The target was a DUF2508 domain-containing protein from Bacillota.

Target sequence: MPKTAAREQHVNASDLSPEQQKLLRDVLKAREEWRAAHSYFNNASDPALVDHAILLLEAAERKYMFLLKEAKAQGLTVDAF

Starting nanobody, numbered sequentially rather than by an antibody scheme: QVQLVESGGGLVQAGGSLRLSCAVSGRTDDIFLVGWFRQAPGKEREFVATIIWIFGATLYADSVKGRFTISRDTAKNMVFLQMNSLKIEDTALYYCAVIRRSRRYGVLDPEAYDYWGQGTQVTVSS

A model of the two together, with the target as the first chain:
Amino acid sequence: MPKTAAREQHVNASDLSPEQQKLLRDVLKAREEWRAAHSYFNNASDPALVDHAILLLEAAERKYMFLLKEAKAQGLTVDAF
Amino acid sequence: QVQLVESGGGLVQAGGSLRLSCAVSGRTDDIFLVGWFRQAPGKEREFVATIIWIFGATLYADSVKGRFTISRDTAKNMVFLQMNSLKIEDTALYYCAVIRRSRRYGVLDPEAYDYWGQGTQVTVSS
């Protein structure tokens, strides 16, 4: 049995379009921004900074959830665990 | 709208632990965050900790950071406050409270909270 047939199935991950590869990178970047916003909120002690951190959290969450929805719509698996 | 019931208070020795629970019911889809406040005799109500309901982001008062942990279970509509390394100064009536989604600010200010529980007493003895 030739090994080329088994290796053709392993090429599936490399078959993502450039647009899909960019979408996955954008999702991961948005996740990091979302995590940073959590850290900022966690460390805020000034009432004005706390309120500002909430705005950052909402913005980061909306961006991340939008990109996750786009990835899911294209059948891409992005486990945000 | 939203009803809050605290439980888990009691008497504990200094250095001990307690876990407070806050059961949330009613219009739970209208919750932005849940906070814990405490009030010692003769003192003003002070912020302890909060968790933003949908994001899970947390904030602690400096006096409890590293000793207390807030968490939530959105499926059960519960918020918890794990209190470790308790000090005599932690003796107070503990309240959970909610900021609605329409407000989304004033986390440290008890006047910003829309709904309050009845409180559960925590007493730390030497």

All structures and binding changes here came from computational predictions, not measurements.

## Step 1: F32L and I52Y

The binder's F32 in CDR1 became leucine and its I52 in CDR2 became tyrosine. Neither had assignable contacts, since the starting nanobody could not be placed reliably. The predicted outcome was a gain of affinity, and the pair became the incumbent.

L32 packed against target I54 and E58, while Y52 lay against target L57 and E58 and hydrogen-bonded to E61. Tyrosine's ring and hydroxyl may have anchored the pose, though either mutation could have contributed.

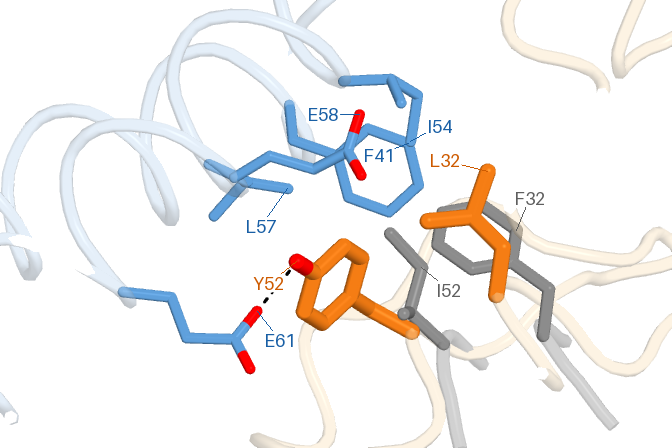
F32L and I52Y, with old side chains gray, new ones orange, and target residues including I54, L57, E58 and E61 blue. Throughout, dashed lines are the polar contacts of just the one model drawn; the text goes by what most predictions agree on, which may be fewer bonds.

## Step 2: A57K and Y105H

Binder A57 in CDR2 sat against target H38, F41 and L57, and Y105 in CDR3 against target D51. Once both were mutated, the nanobody was predicted to bind more loosely, so the incumbent stayed.

No reliable pose emerged. Lysine was plausibly too long and charged for alanine's niche, although the histidine could also have hurt.

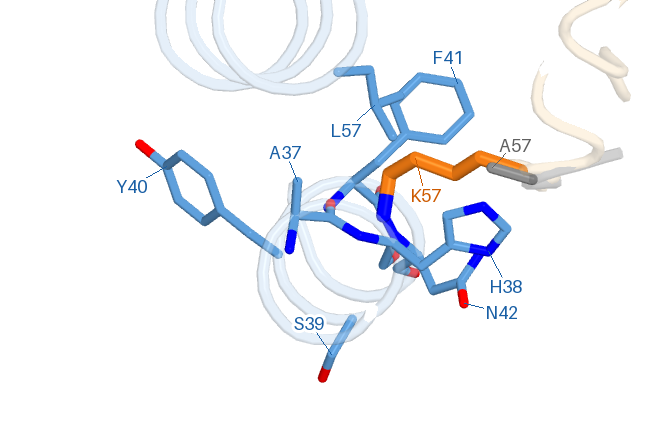
A57K laid onto the earlier design's pose, near target H38, F41 and L57.

## Step 3: F55H and L59V

In CDR2, F55 contacted target W34, E61 and M65, while L59 contacted target F41, N42 and V50. Set against the incumbent, the variant was the weaker predicted binder and was dropped.

It could not be positioned with confidence. Both mutations reduced hydrophobic surface, and valine may have fallen short of leucine's partners, but their effects were inseparable.

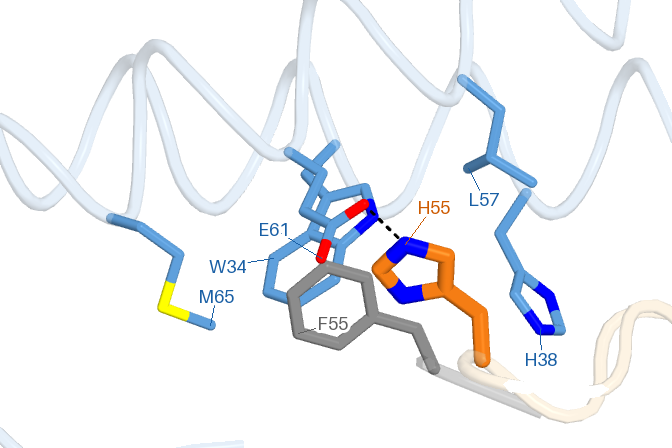
F55H beside target W34, E61 and M65.

## Step 4: A57H and G106R

Binder A57 rested on target H38, F41 and L57, and the backbone of G106 in CDR3 hydrogen-bonded to target D51. Carrying both mutations, the nanobody was expected to bind far worse than the incumbent.

The rejected variant had no dependable placement. A second setback involving a larger residue at binder position 57 suggested limited room there, leaving the arginine's own effect unknown.

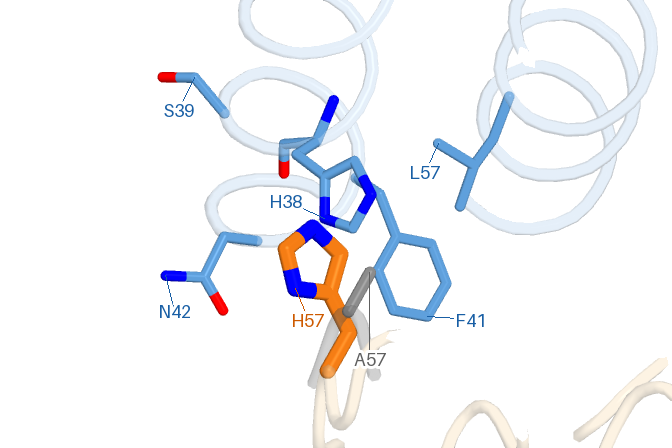
A57H among target H38, F41, N42 and L57.

## Step 5: G56S and R101N

G56 in CDR2 only grazed target H38, whereas R101 in CDR3 formed salt bridges with target E58 and E61. Grafting these mutations onto the incumbent greatly loosened its predicted grip, and neither was kept.

The pose became uncertain. Short, neutral asparagine cannot replace arginine's pairing with two glutamates, making R101N the likelier cause.

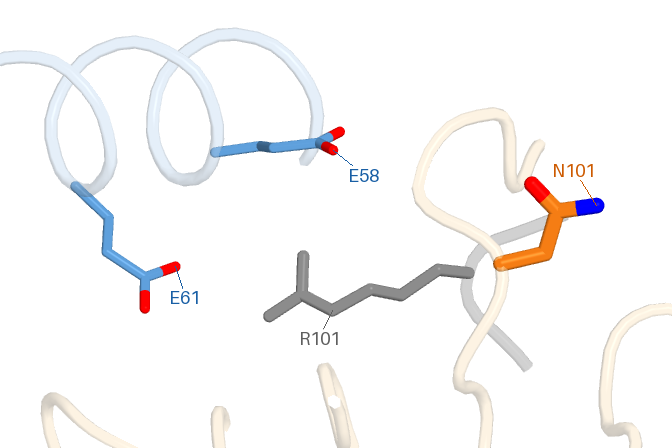
R101N with target E58 and E61.

## Step 6: F55G

This mutation removed the CDR2 ring that lay against target W34, E61 and M65. For F55G, the prediction was a gain of affinity, and it joined the incumbent.

The G55 backbone hydrogen-bonded to target H38. Binder Y52 gained packing against target W34 and H38 and a hydrogen bond to W34, while leaving E58; binder A57 lost target L57. Removing the ring, or adding glycine's flexibility, probably let the tyrosine settle against the target's aromatic residues.

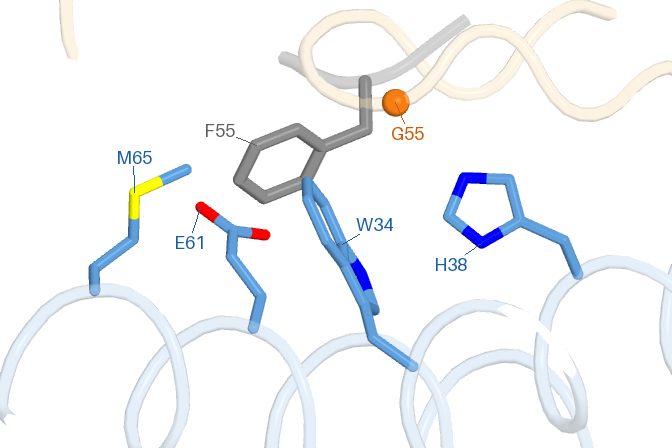
F55G near target W34, H38, E61 and M65.

## Step 7: G56E and G106R

Binder G56 brushed target H38, and binder G106 made its backbone hydrogen bond to target D51. With both glycines replaced, the nanobody was predicted to bind far more tightly, and both mutations were carried forward.

E56 only skimmed target H38 and N42, and R106 scarcely reached target D51. Elsewhere, binder T50 gained target F41, binder Y105 gained target I54, and binder R101 approached the target's similarly charged R62. Binder G55 lost its bond to target H38, and binder R104 its packing against target L55 and E58. The loops may have settled more favorably, but these contacts did not readily explain so large a gain.

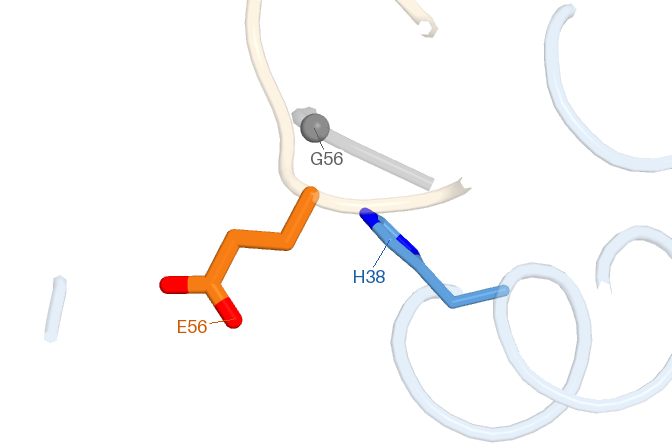
G56E next to target H38.

## Step 8: L33Y and R104K

L33 in CDR1 packed against target I54, while R104 in CDR3 lightly touched target L55. Compared with the incumbent, this variant was computed to bind far more weakly and was discarded.

No trustworthy pose remained. Since lysine preserved the charge at a marginal contact, crowding by the larger, more polar tyrosine seemed the better explanation.

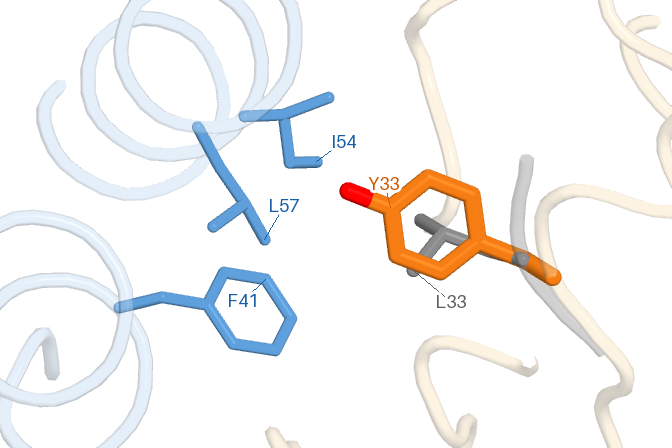
L33Y with target F41, I54 and L57.

## Step 9: L32F and E56G

These mutations restored two starting residues. Binder L32 had contacted target I54 and E58, and binder E56 had grazed target H38 and N42. With both reversions, the nanobody was predicted to bind far worse, so the incumbent stood.

F32 kept leucine's partners, G56 brushed target H38, and binder R106 gained a backbone hydrogen bond to target D51. However, binder T50 lost target F41, binder I54 lost target E61, and binder R101 lost its salt bridge to target E58. The cost therefore appeared indirect, spread across neighboring contacts.

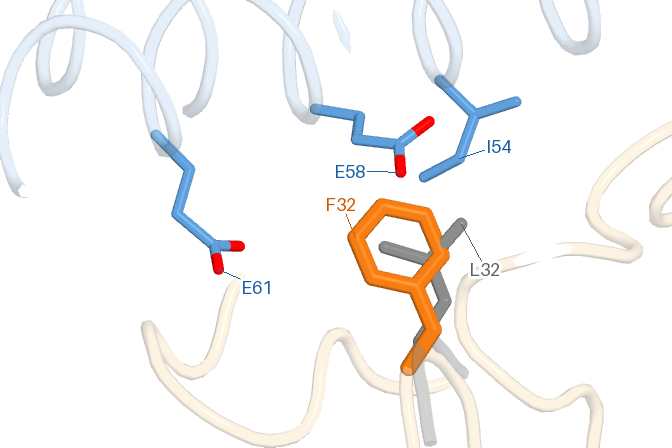
L32F beside target I54, E58 and E61.

## Step 10: A57S

Binder A57 was nestled against target H38 and F41. Putting serine there sharply weakened the modelled grip, and alanine was retained.

One added hydroxyl was enough to leave the pose unresolved. Together with the lysine and histidine variants, this isolated mutation suggested a site suited to something both small and nonpolar.

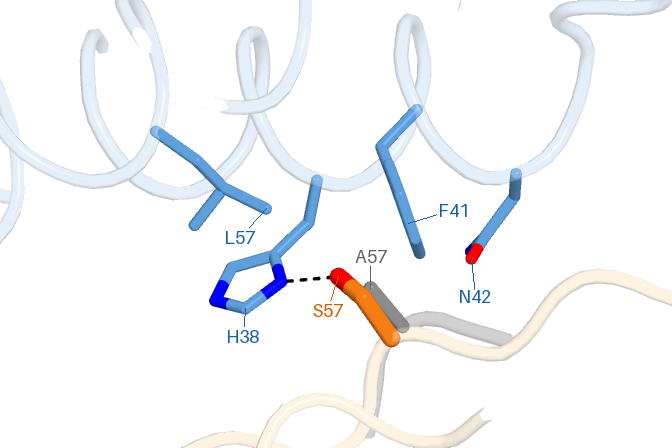
A57S among target H38, F41, N42 and L57.

## Step 11: Y52F and S102D

Binder Y52 packed against target W34, H38, L57 and E61, hydrogen-bonding to W34 and E61. S102 in CDR3 just reached target E58. The predicted result for this pair was a large loss of affinity, and it was set aside.

There was no convincing pose to inspect. Phenylalanine lacked the hydrogen-bonding hydroxyl, and aspartate brought negative charge near a target glutamate; either could have been responsible.

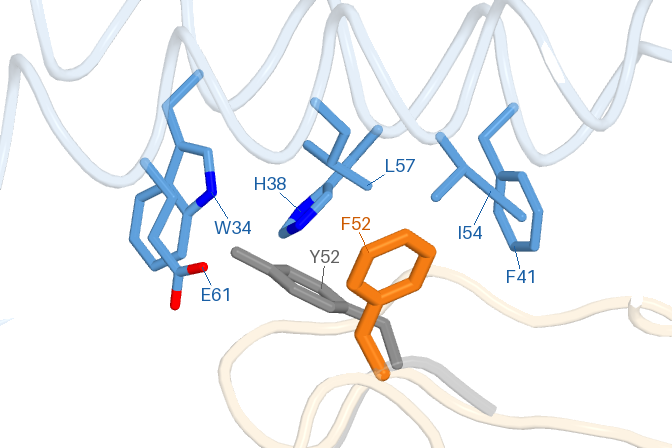
Y52F near target W34, H38, L57 and E61.

## Step 12: E56T and V107N

Binder E56 skimmed target H38 and N42. V107 in CDR3 sat against target V50 and I54, with a backbone hydrogen bond to D51. Once these mutations were in, predicted binding was much looser, and neither was adopted.

T56 made a backbone hydrogen bond to target H38, but N107 only grazed target D51 and I54. Binder L32 lost target I54, and binder R101 lost its salt bridge to target E58. Polar asparagine was probably a poor match for valine's hydrophobic patch.

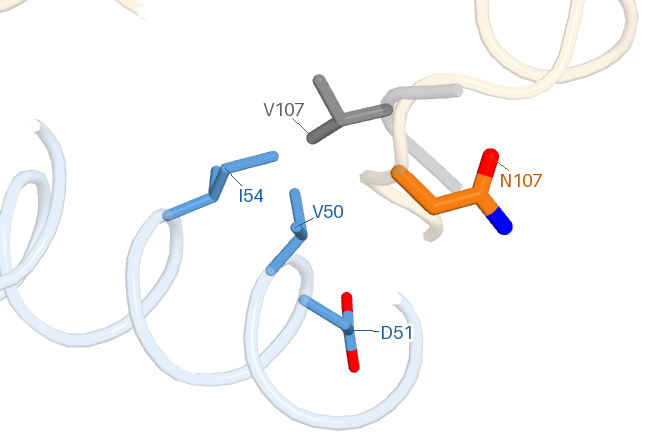
V107N with target V50, D51 and I54.

## Step 13: Y105N

By now, binder Y105 lay across target I54, L55 and E58 and hydrogen-bonded to E58. Against the incumbent, Y105N came out far weaker in predicted binding, so tyrosine stayed.

N105 merely brushed target D51, while binder V107 and L108 lost target V50 and P47, respectively. New contacts, including a salt bridge from binder R104 to target E58, did not compensate. The tyrosine likely both covered the target helix and braced the adjoining stretch of CDR3.

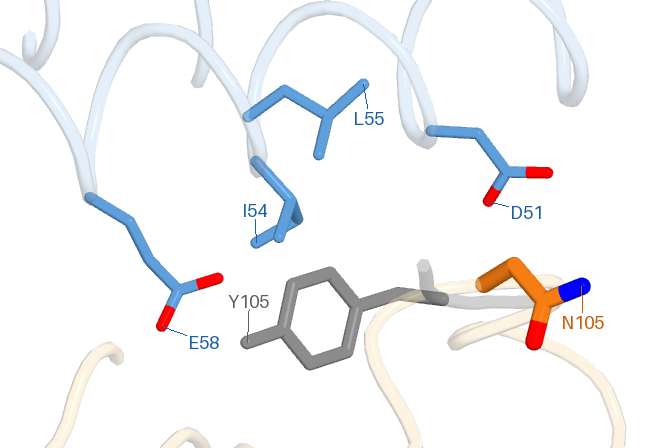
Y105N beside target D51, I54, L55 and E58.

## Step 14: Y52Q and L59W

Binder Y52 spanned target W34, H38, L57 and E61, and binder L59 touched target F41 and V50. Bearing both mutations, the nanobody was expected to bind much worse, leaving the incumbent in place.

W59 kept leucine's partners, added target P47 and hydrogen-bonded to the backbone of target A44. Q52 retained only packing against target L57 and a hydrogen bond to E61. Binder T50 lost target F41, and binder I54 and R101 lost their interactions with target E61. Losing the tyrosine ring may have outweighed tryptophan's additions, or tryptophan's bulk may have displaced the binder.

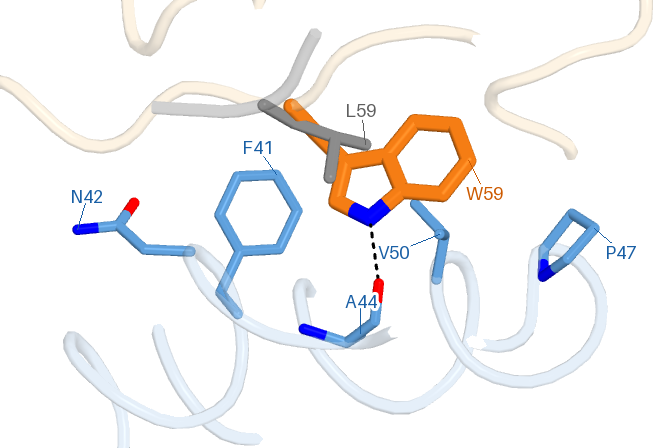
L59W among target F41, A44, P47 and V50.

## Step 15: Y52E and R106K

Binder Y52 held its hydrogen bonds to target W34 and E61, while binder R106 hardly touched target D51. Introducing this pair greatly loosened the predicted hold, and it was rejected.

The variant could not be placed reliably. Glutamate removed the ring and probably repelled target E61, a more obvious liability than the conservative lysine swap.

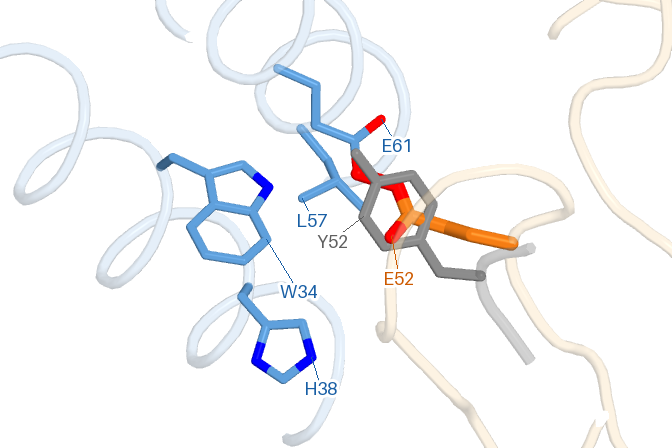
Y52E with target W34, H38, L57 and E61.

## Step 16: Y105F and R106W

Binder Y105 covered target I54, L55 and E58, hydrogen-bonding to E58, and neighboring R106 grazed target D51. For this pair, the computed outcome was a large loss of affinity, and the incumbent remained.

W106 made a backbone hydrogen bond to target D51, but F105 only brushed that residue, and binder V107 lost its packing against target V50 and I54. The hydroxyl may have been needed to seat the ring, or tryptophan may have distorted the loop.

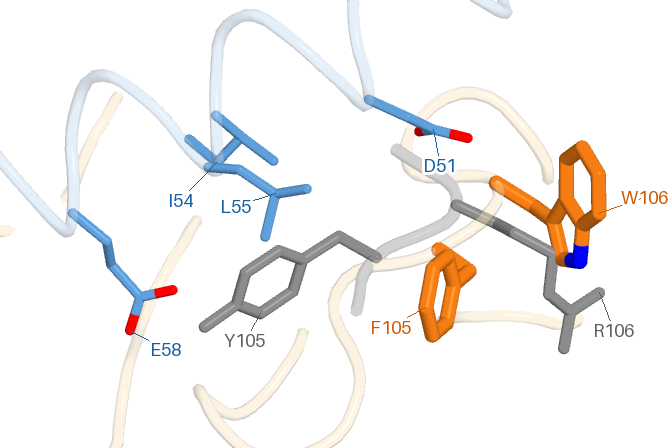
Y105F and R106W near target D51, I54, L55 and E58.

## What the predictions favored

The best design came from step 7 and carried F32L, I52Y, F55G, G56E and G106R. It was predicted to bind far better than the start, with moderate confidence in its interface.

Final sequence: QVQLVESGGGLVQAGGSLRLSCAVSGRTDDILLVGWFRQAPGKEREFVATIYWIGEATLYADSVKGRFTISRDTAKNMVFLQMNSLKIEDTALYYCAVIRRSRRYRVLDPEAYDYWGQGTQVTVSS

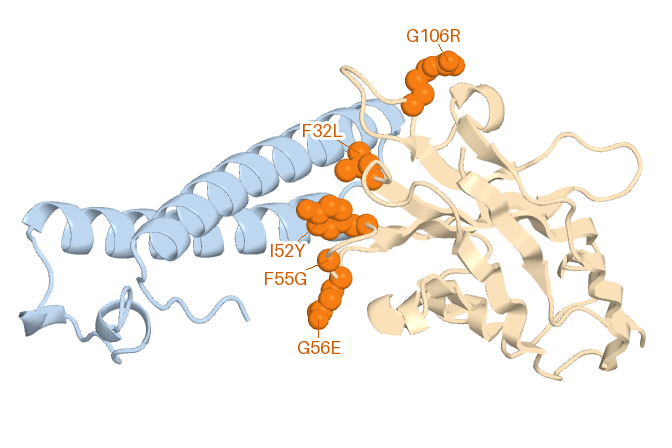
The whole final complex, with the target pale blue, the binder pale orange and side chains differing from the start as orange spheres.

The predictions favored binder tyrosines that both packed and hydrogen-bonded: Y52 at target W34 and E61, and Y105 at target I54, L55 and E58. Binder R101 supplied positive charge for target E58 and E61. Aliphatic binder residues L32, L33, L59 and V107 covered the target's hydrophobic F41, V50 and I54, while small, nonpolar binder A57 fitted against target H38 and F41. Glycine was preferred to phenylalanine at binder position 55, and E56 with R106 was favored as a pair despite little direct contact.

The clearest things to avoid in the binder were added polarity at position 57 and a short polar replacement for Y105, each tested alone. Paired mutations also argued, less directly, against bulk at 33 or 57, replacing Y52, neutralizing R101 and making position 107 polar.